Reading the interface of a minibinder for a metal-sensing repressor

A phenylalanine flanked by isoleucine and methionine side chains marks one end of the helical site on this target, a metal-sensing transcriptional repressor from Listeriaceae. A 68-residue minibinder lays two helices across that site. Nothing here is measured experimentally: structures and binding outcomes alike are computed predictions.

Target sequence: MEAAERKALLTRFAKIEGHVRSIKNMTEEERDFETIMQQIAAVKKAMDAAAKVIYTEQMKELIKQGEMDEALIKKKIDSYIR

Starting binder: SLQELKDHLFRLQERLREVRRRFIPLAERAAARAPDPERAEASWQRFDEEGWARFERLFERVRRSRDQ

This is the structural model for those sequences.
């Protein structure tokens, strides 16, 4: 993973962490129920996107290391997609 | 370095689990006080069941690839 890509992902993590903390505060303040649900959904989407970035980088790494083992790469891709 | 990013992701997942645990009783109280309690309860249960199950499956995929 390139240094710029790693930095961008770490920035995304920091935003997610701040968002999770904000949701905790909203819950403790008993803010509007529907608003809190929408915010949790937004955080889940952001974490989902971050997880996909990490998974993609992991697959790229396996391809570079084991380009001659197509069966292993296919198995890992199938495991992710399932 | 990739392992460090994966570890960070799983720490965030755990923090969100903790938030969910704290939100559940408050959401149930809020749903009971909503103008249409049956609709609010159904909406909360669908949100929690559908959203959370998908979220956990994705992270399990990342976890398994770490072990390989």

Each design makes replacements in the parent sequence, meaning the best binder so far. Residues belong to the binder unless identified as the target's.

1. Q: True or false: Leu2Tyr + Phe23His is predicted to outperform the parent sequence. A: False, it falls far short. In the parent, Leu2 rests against target Glu57 and Gln58, while Phe23 covers a largely hydrophobic patch formed by target Thr27, Phe33, Ile36, Met37 and Ile40. The design has no reliable bound structure. A smaller, more polar histidine probably suits that patch poorly, though Tyr2 may share the blame.

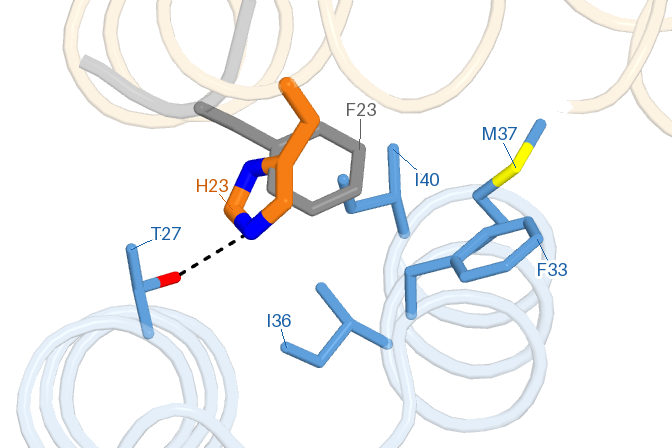
Phe23His beside target Phe33, Ile36, Met37 and Ile40, with the old side chain gray, the new one orange and target residues blue. Each close-up shows one of several predicted models, with close polar atoms joined by dashes; the discussion ignores those that don't recur across predictions.

2. Q: Is predicted binding lower or higher after Leu5Ile + Arg61Gln? A: Lower. Ile5 keeps contact with target Met1 and Leu9 and trades target Leu10 for Arg6, Phe13 and Ile54. Gln61 still lies against target Tyr80 but lacks arginine's hydrogen bond to the backbone of target Ser79. That loss, or isoleucine's weaker preference for helices, may outweigh the new packing.

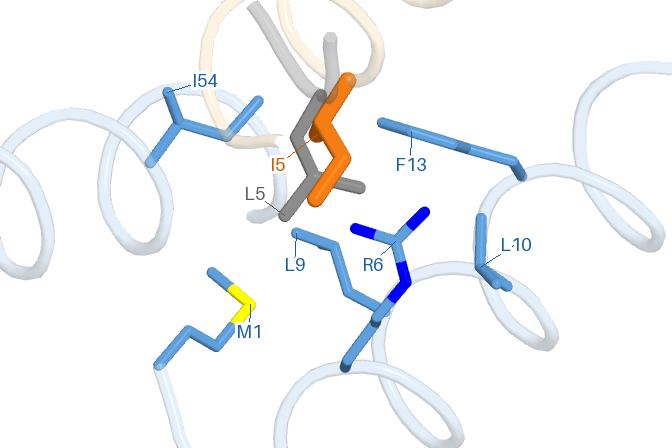
Leu5Ile among target Met1, Arg6, Leu9, Leu10, Phe13 and Ile54.

3. Q: Would Arg22Lys + Ala27Leu outcompete the parent sequence for the target? A: No, it is expected to lose badly. Arg22 sits near the like-charged target Lys24, and lysine keeps that charge. Ala27 meets target Phe33, where leucine may be too bulky, but the design's placement is too uncertain to confirm crowding.

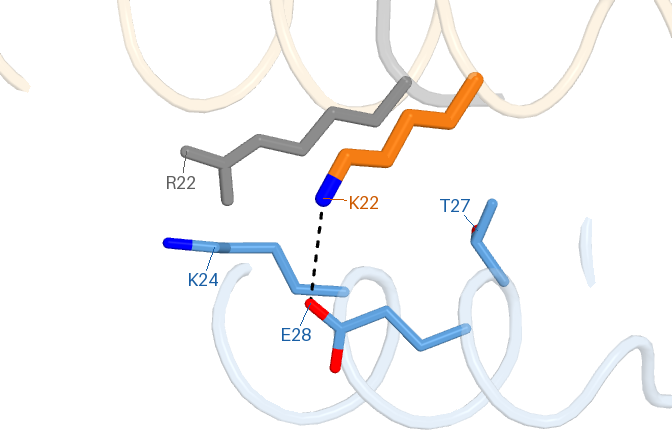
Arg22Lys near target Lys24, Thr27 and Glu28.

4. Q: Would the binder bind better or worse after Lys6Pro + Arg61Ile? A: Much worse, by prediction. Lys6 normally touches target Ile54 and hydrogen-bonds to target Gln58. Proline cannot supply that bond and tends to disrupt helices, while isoleucine cannot reproduce the Arg61 bond to target Ser79. Either could explain why no dependable complex emerges.

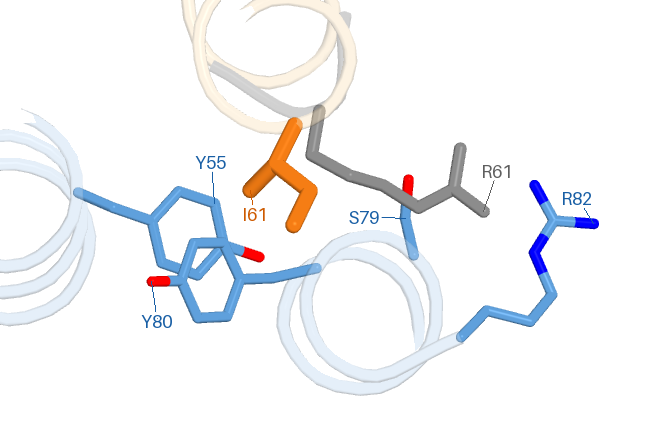
Arg61Ile, overlaid on the parent's pose, with target Tyr55, Ser79, Tyr80 and Arg82.

5. Q: True or false: Leu26Lys + Ala30Ile would bind more strongly than the parent sequence. A: False, it is predicted to underperform. Leu26 only grazes target Thr27 and Glu30. Lys26 settles against that glutamate, but no salt bridge appears, and Ile30 meets target Phe33 as alanine does. These contacts do not explain the decline.

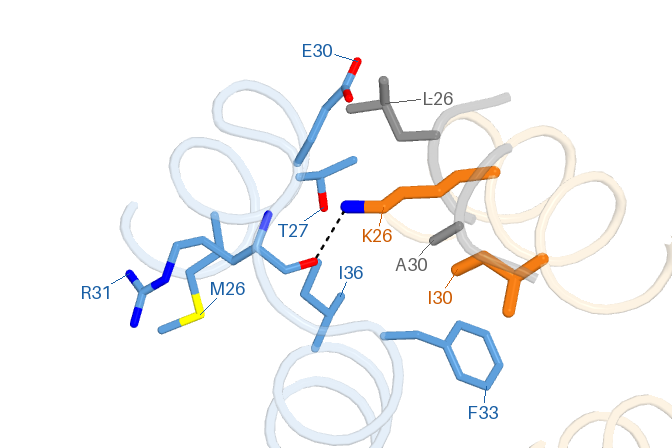
Leu26Lys + Ala30Ile beside target Thr27, Glu30 and Phe33.

6. Q: Is computed affinity lower or higher after Arg15Leu + Ser65Ala? A: Far lower. In the parent, Arg15 on the first helix forms a salt bridge with target Glu17, and Ser65 on the second hydrogen-bonds to target Gln58. Neither nonpolar replacement can make those side-chain bonds, a possible reason why the design cannot be placed with confidence.

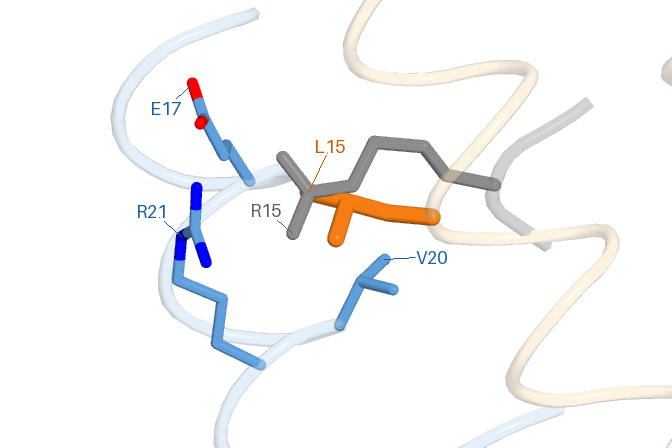
Arg15Leu with target Glu17, Val20 and Arg21.

7. Q: Would Val19Asp + Leu26His win the target from the parent sequence? A: No, a heavy loss is predicted. Val19 nestles against target Ile23 and Lys24, whereas Leu26 is peripheral. No trustworthy arrangement shows the new contacts, but stripping water from a charged aspartate beside isoleucine plausibly costs more than the nearby lysine repays.

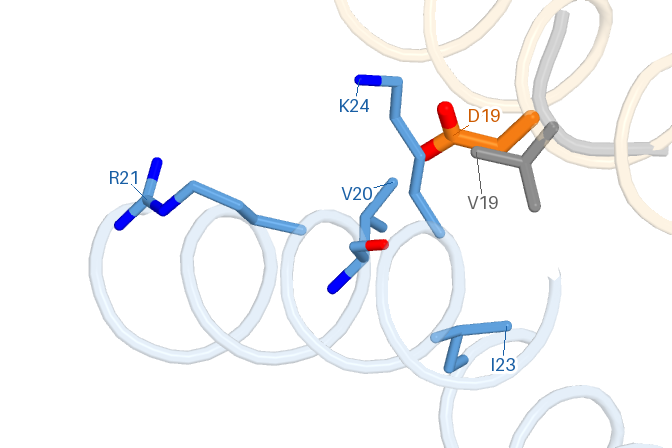
Val19Asp, overlaid on the parent's pose, with target Val20, Arg21, Ile23 and Lys24.

8. Q: Should binding be better or worse after Leu5Ala + Leu9Val? A: Far worse, as modelled. Leu5 contacts target Met1, Leu9 and Leu10, and the binder's own Leu9 contacts target Phe13, Ala51 and Ile54. Shortening both side chains, a helical turn apart, probably hollows out this hydrophobic surface, although the bound geometry remains unresolved.

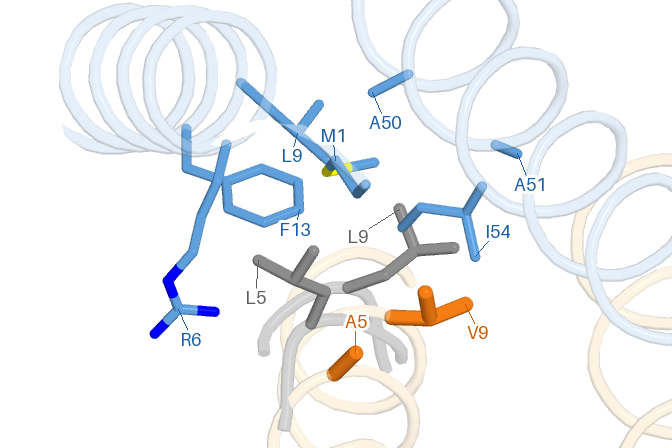
Leu5Ala + Leu9Val, overlaid on the parent's pose, with target Met1, Leu9, Phe13, Ala51 and Ile54.

9. Q: True or false: Arg22Leu + Phe23Tyr would outperform the parent sequence. A: True, by a large predicted margin. Leu22 lies against target Lys24, plausibly exchanging charge repulsion for contact with lysine's hydrocarbon stem. Tyr23 keeps an aromatic ring on target Phe33, Ile36 and Ile40, though it leaves target Thr27 and Met37. Elsewhere, Leu16 loses target Met47 and Ala30 loses target Phe33, so the kind of contact seems to matter more than the amount. Neither replacement can be credited alone, and both enter the parent sequence.

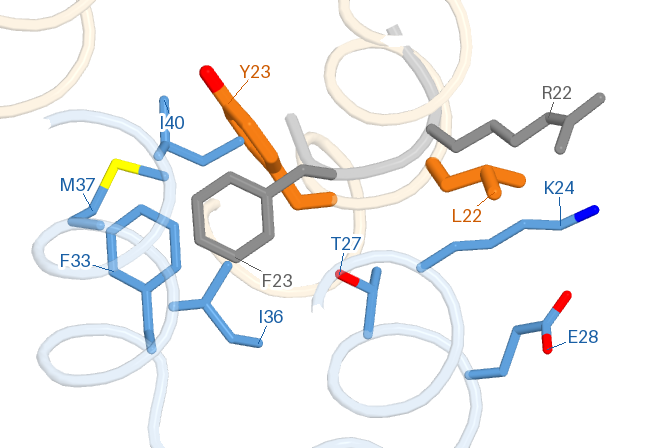
Arg22Leu + Phe23Tyr beside target Lys24, Phe33, Ile36 and Ile40.

10. Q: Is modelled binding lower or higher after Leu16Ala + Arg61Leu? A: Much lower. In the new parent, Leu16 touches target Val20 and Val43, and Arg61 leans on target Tyr80. Alanine may leave a gap in the middle of the interface, but no convincing complex is obtained, and Leu61 could also contribute.

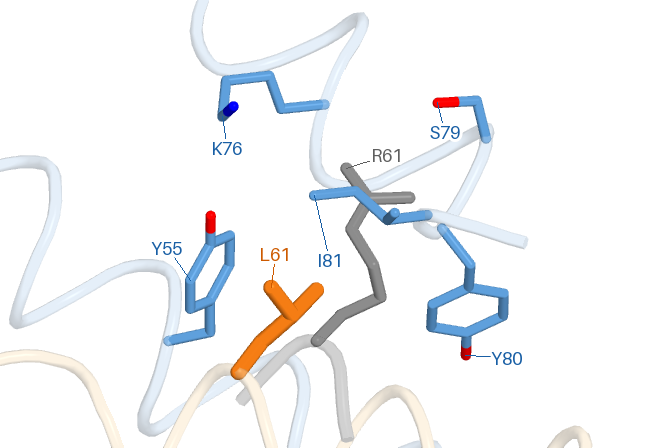
Arg61Leu near target Tyr55, Ser79 and Tyr80.

11. Q: Would Leu58Arg + Ser65Ala outcompete the parent sequence? A: Yes, it is predicted to. Where Leu58 simply touches target Asp48, Arg58 forms a salt bridge. It retains a backbone hydrogen bond with target Tyr80, packs against target Tyr80 and Ile81, and hydrogen-bonds to the latter's backbone. Ala65 exchanges a hydrogen bond with target Gln58 for simple packing. The charge pairing is a likely source of the gain, though it is not tested alone. Both replacements carry forward, so Ser65Ala, also present in design 6, is at least tolerable here.

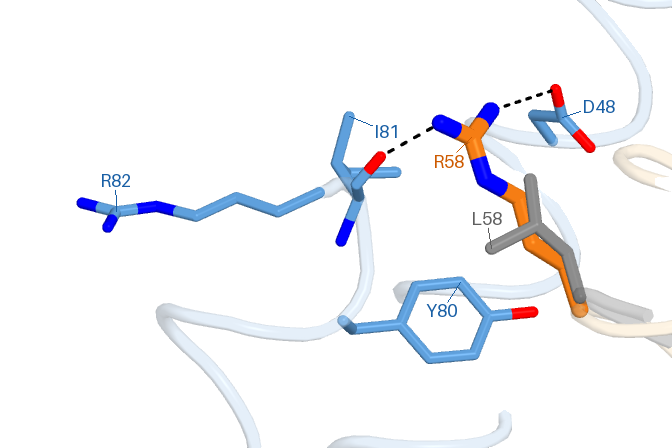
Leu58Arg with target Asp48, Tyr80, Ile81 and Arg82.

12. Q: Would the binder bind better or worse after Leu2Ile + Val19Leu? A: Far worse, according to the prediction. The parent's Leu2 meets target Glu57 and Gln58, and Val19 meets target Ile23 and Lys24, but the design finds no clear seat. Both replacements stay hydrophobic, which suggests that side-chain shape matters at one or both positions.

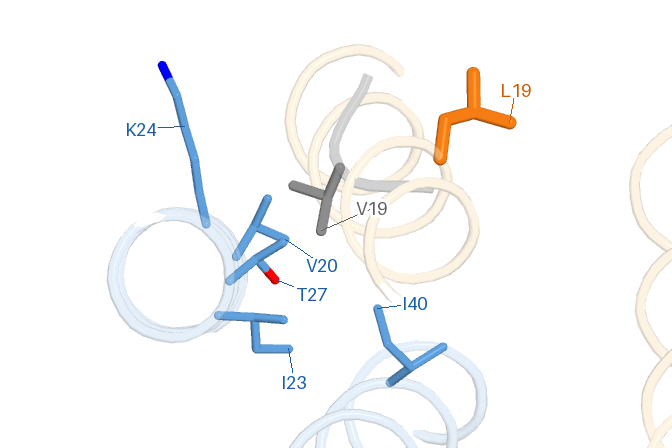
Val19Leu, overlaid on the parent's pose, with target Val20, Ile23, Lys24 and Ile40.

13. Q: True or false: Val19Met + Arg58Phe would surpass the parent sequence. A: False, its predicted binding is much weaker. Met19 keeps target Ile23 but swaps target Lys24 for Ile40. Phe58 rests on target Ala51 and Tyr80, giving up the salt bridge to target Asp48 and the backbone hydrogen bonds. Leu12 gains target Met47 and Phe47 gains target Ile40, yet the added hydrophobic contact apparently cannot compensate.

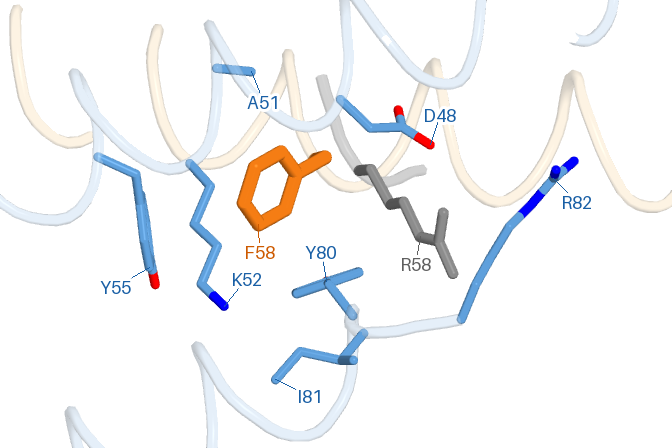
Arg58Phe among target Asp48, Ala51, Tyr80 and Ile81.

14. Q: Is expected affinity lower or higher after Arg15Asn + Tyr23Leu? A: Far lower. The short, neutral Asn15 loses the salt bridge to target Glu17 and only brushes target Val20. Leu23 keeps target Phe33 and Ile36 and adds target Thr27, but misses target Met37 and Ile40, both reached by tyrosine in the current parent. Leu16 and Val19 also lose target Val20 and Ile23, respectively. Lost charge and shorter reach may together loosen the first helix's hold.

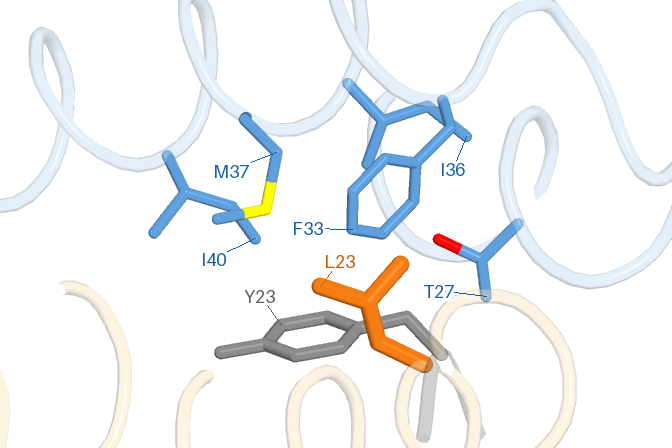
Tyr23Leu with target Thr27, Phe33, Ile36, Met37 and Ile40.

15. Q: Would Trp52Gln + Phe55Trp beat the parent sequence in competition for the target? A: No, it is expected to lose by a wide margin. Trp52 and Phe55, on the second helix, both lie against target Lys44. Gln52 hardly reaches it, while Trp55 keeps target Met47 and shifts to target Asp48. Leu16 picks up the lysine but loses target Val20, and Val62 loses target Tyr80. The original aromatic pair seems a better cover for lysine's long aliphatic chain.

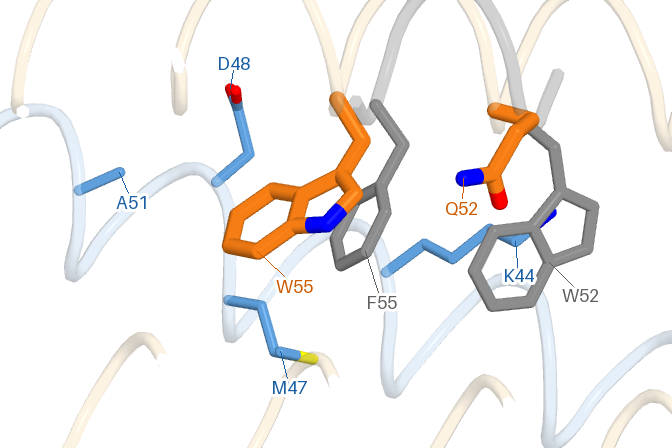
Trp52Gln + Phe55Trp beside target Lys44, Met47 and Asp48.

16. Q: Should the binder fare better or worse after Leu16Phe + Ala65Ser? A: Much worse in predicted binding. Phe16 retains target Val20 and Val43 and adds target Ile40, Lys44 and Met47. However, Ser65 makes no lasting contact, and target Gln58 also loses its packing with Lys6 and its backbone hydrogen bond with Val62. Arg15 no longer packs against target Glu17. The bulky ring may gain local contact while levering other parts of the binder away.

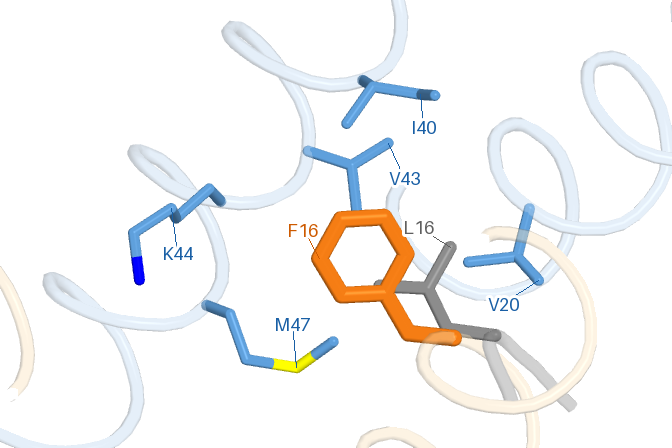
Leu16Phe among target Val20, Ile40, Val43, Lys44 and Met47.

17. Q: True or false: Leu12Val + Tyr23Phe would outperform the parent sequence. A: False, it is predicted to do far worse. Val12 keeps target Glu17 and gains target Met47, but leaves target Phe13 and Ile16. Phe23 covers the same target residues as tyrosine, plus target Thr27. His8 gains a hydrogen bond to target Glu17, while Leu16 and Leu26 lose target Val20 and Phe33, respectively. Shortening position 12 is a plausible cause, although the missing tyrosine hydroxyl may matter too.

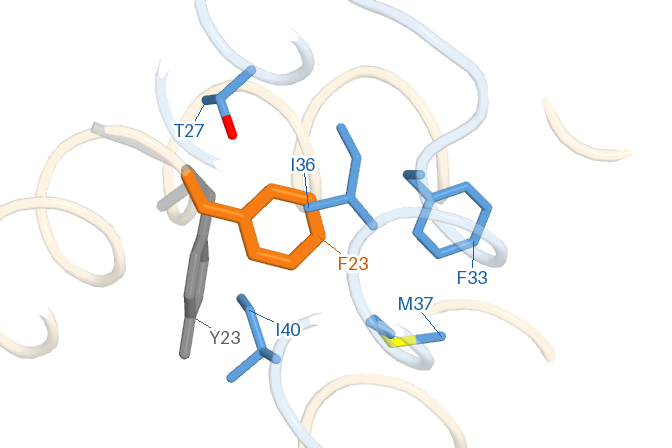
Tyr23Phe with target Thr27, Phe33, Ile36, Met37 and Ile40.

The best overall is design 11, which carries Arg22Leu + Phe23Tyr + Leu58Arg + Ser65Ala. It is predicted to bind far better than the starting binder, with a confidently modelled interface.

Final binder: SLQELKDHLFRLQERLREVRRLYIPLAERAAARAPDPERAEASWQRFDEEGWARFERRFERVRRARDQ

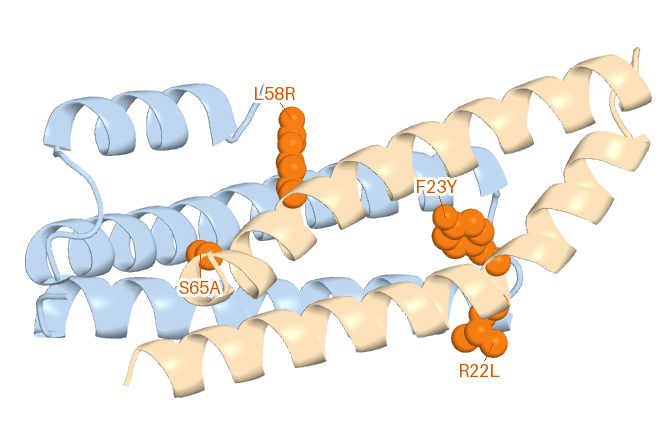
The whole final complex, with the target pale blue, the binder pale orange and side chains that differ from the start as orange spheres.

What does this target want? Because replacements come in pairs, preferences at single positions are inferences. Along the first helix, the predictions favor a closely fitted hydrophobic stripe: leucines at 5, 9, 12 and 16, a compact valine at 19, an uncharged leucine at 22 beside target Lys24, and tyrosine at 23 on the patch around target Phe33. On the second helix, they favor Trp52 and Phe55 against target Lys44 and Arg61 against target Tyr80, with alanine acceptable at 65. They also favor arginines at 15 and 58, paired with target Glu17 and Asp48.

The predictions argue against shrinking the stripe's leucines, enlarging positions 16, 19 or 27, putting a charge at 19 or a proline in the first helix, and giving up either of those salt bridges. Above all, they favor side chains that match their spot in size and charge over those that merely touch more of the target.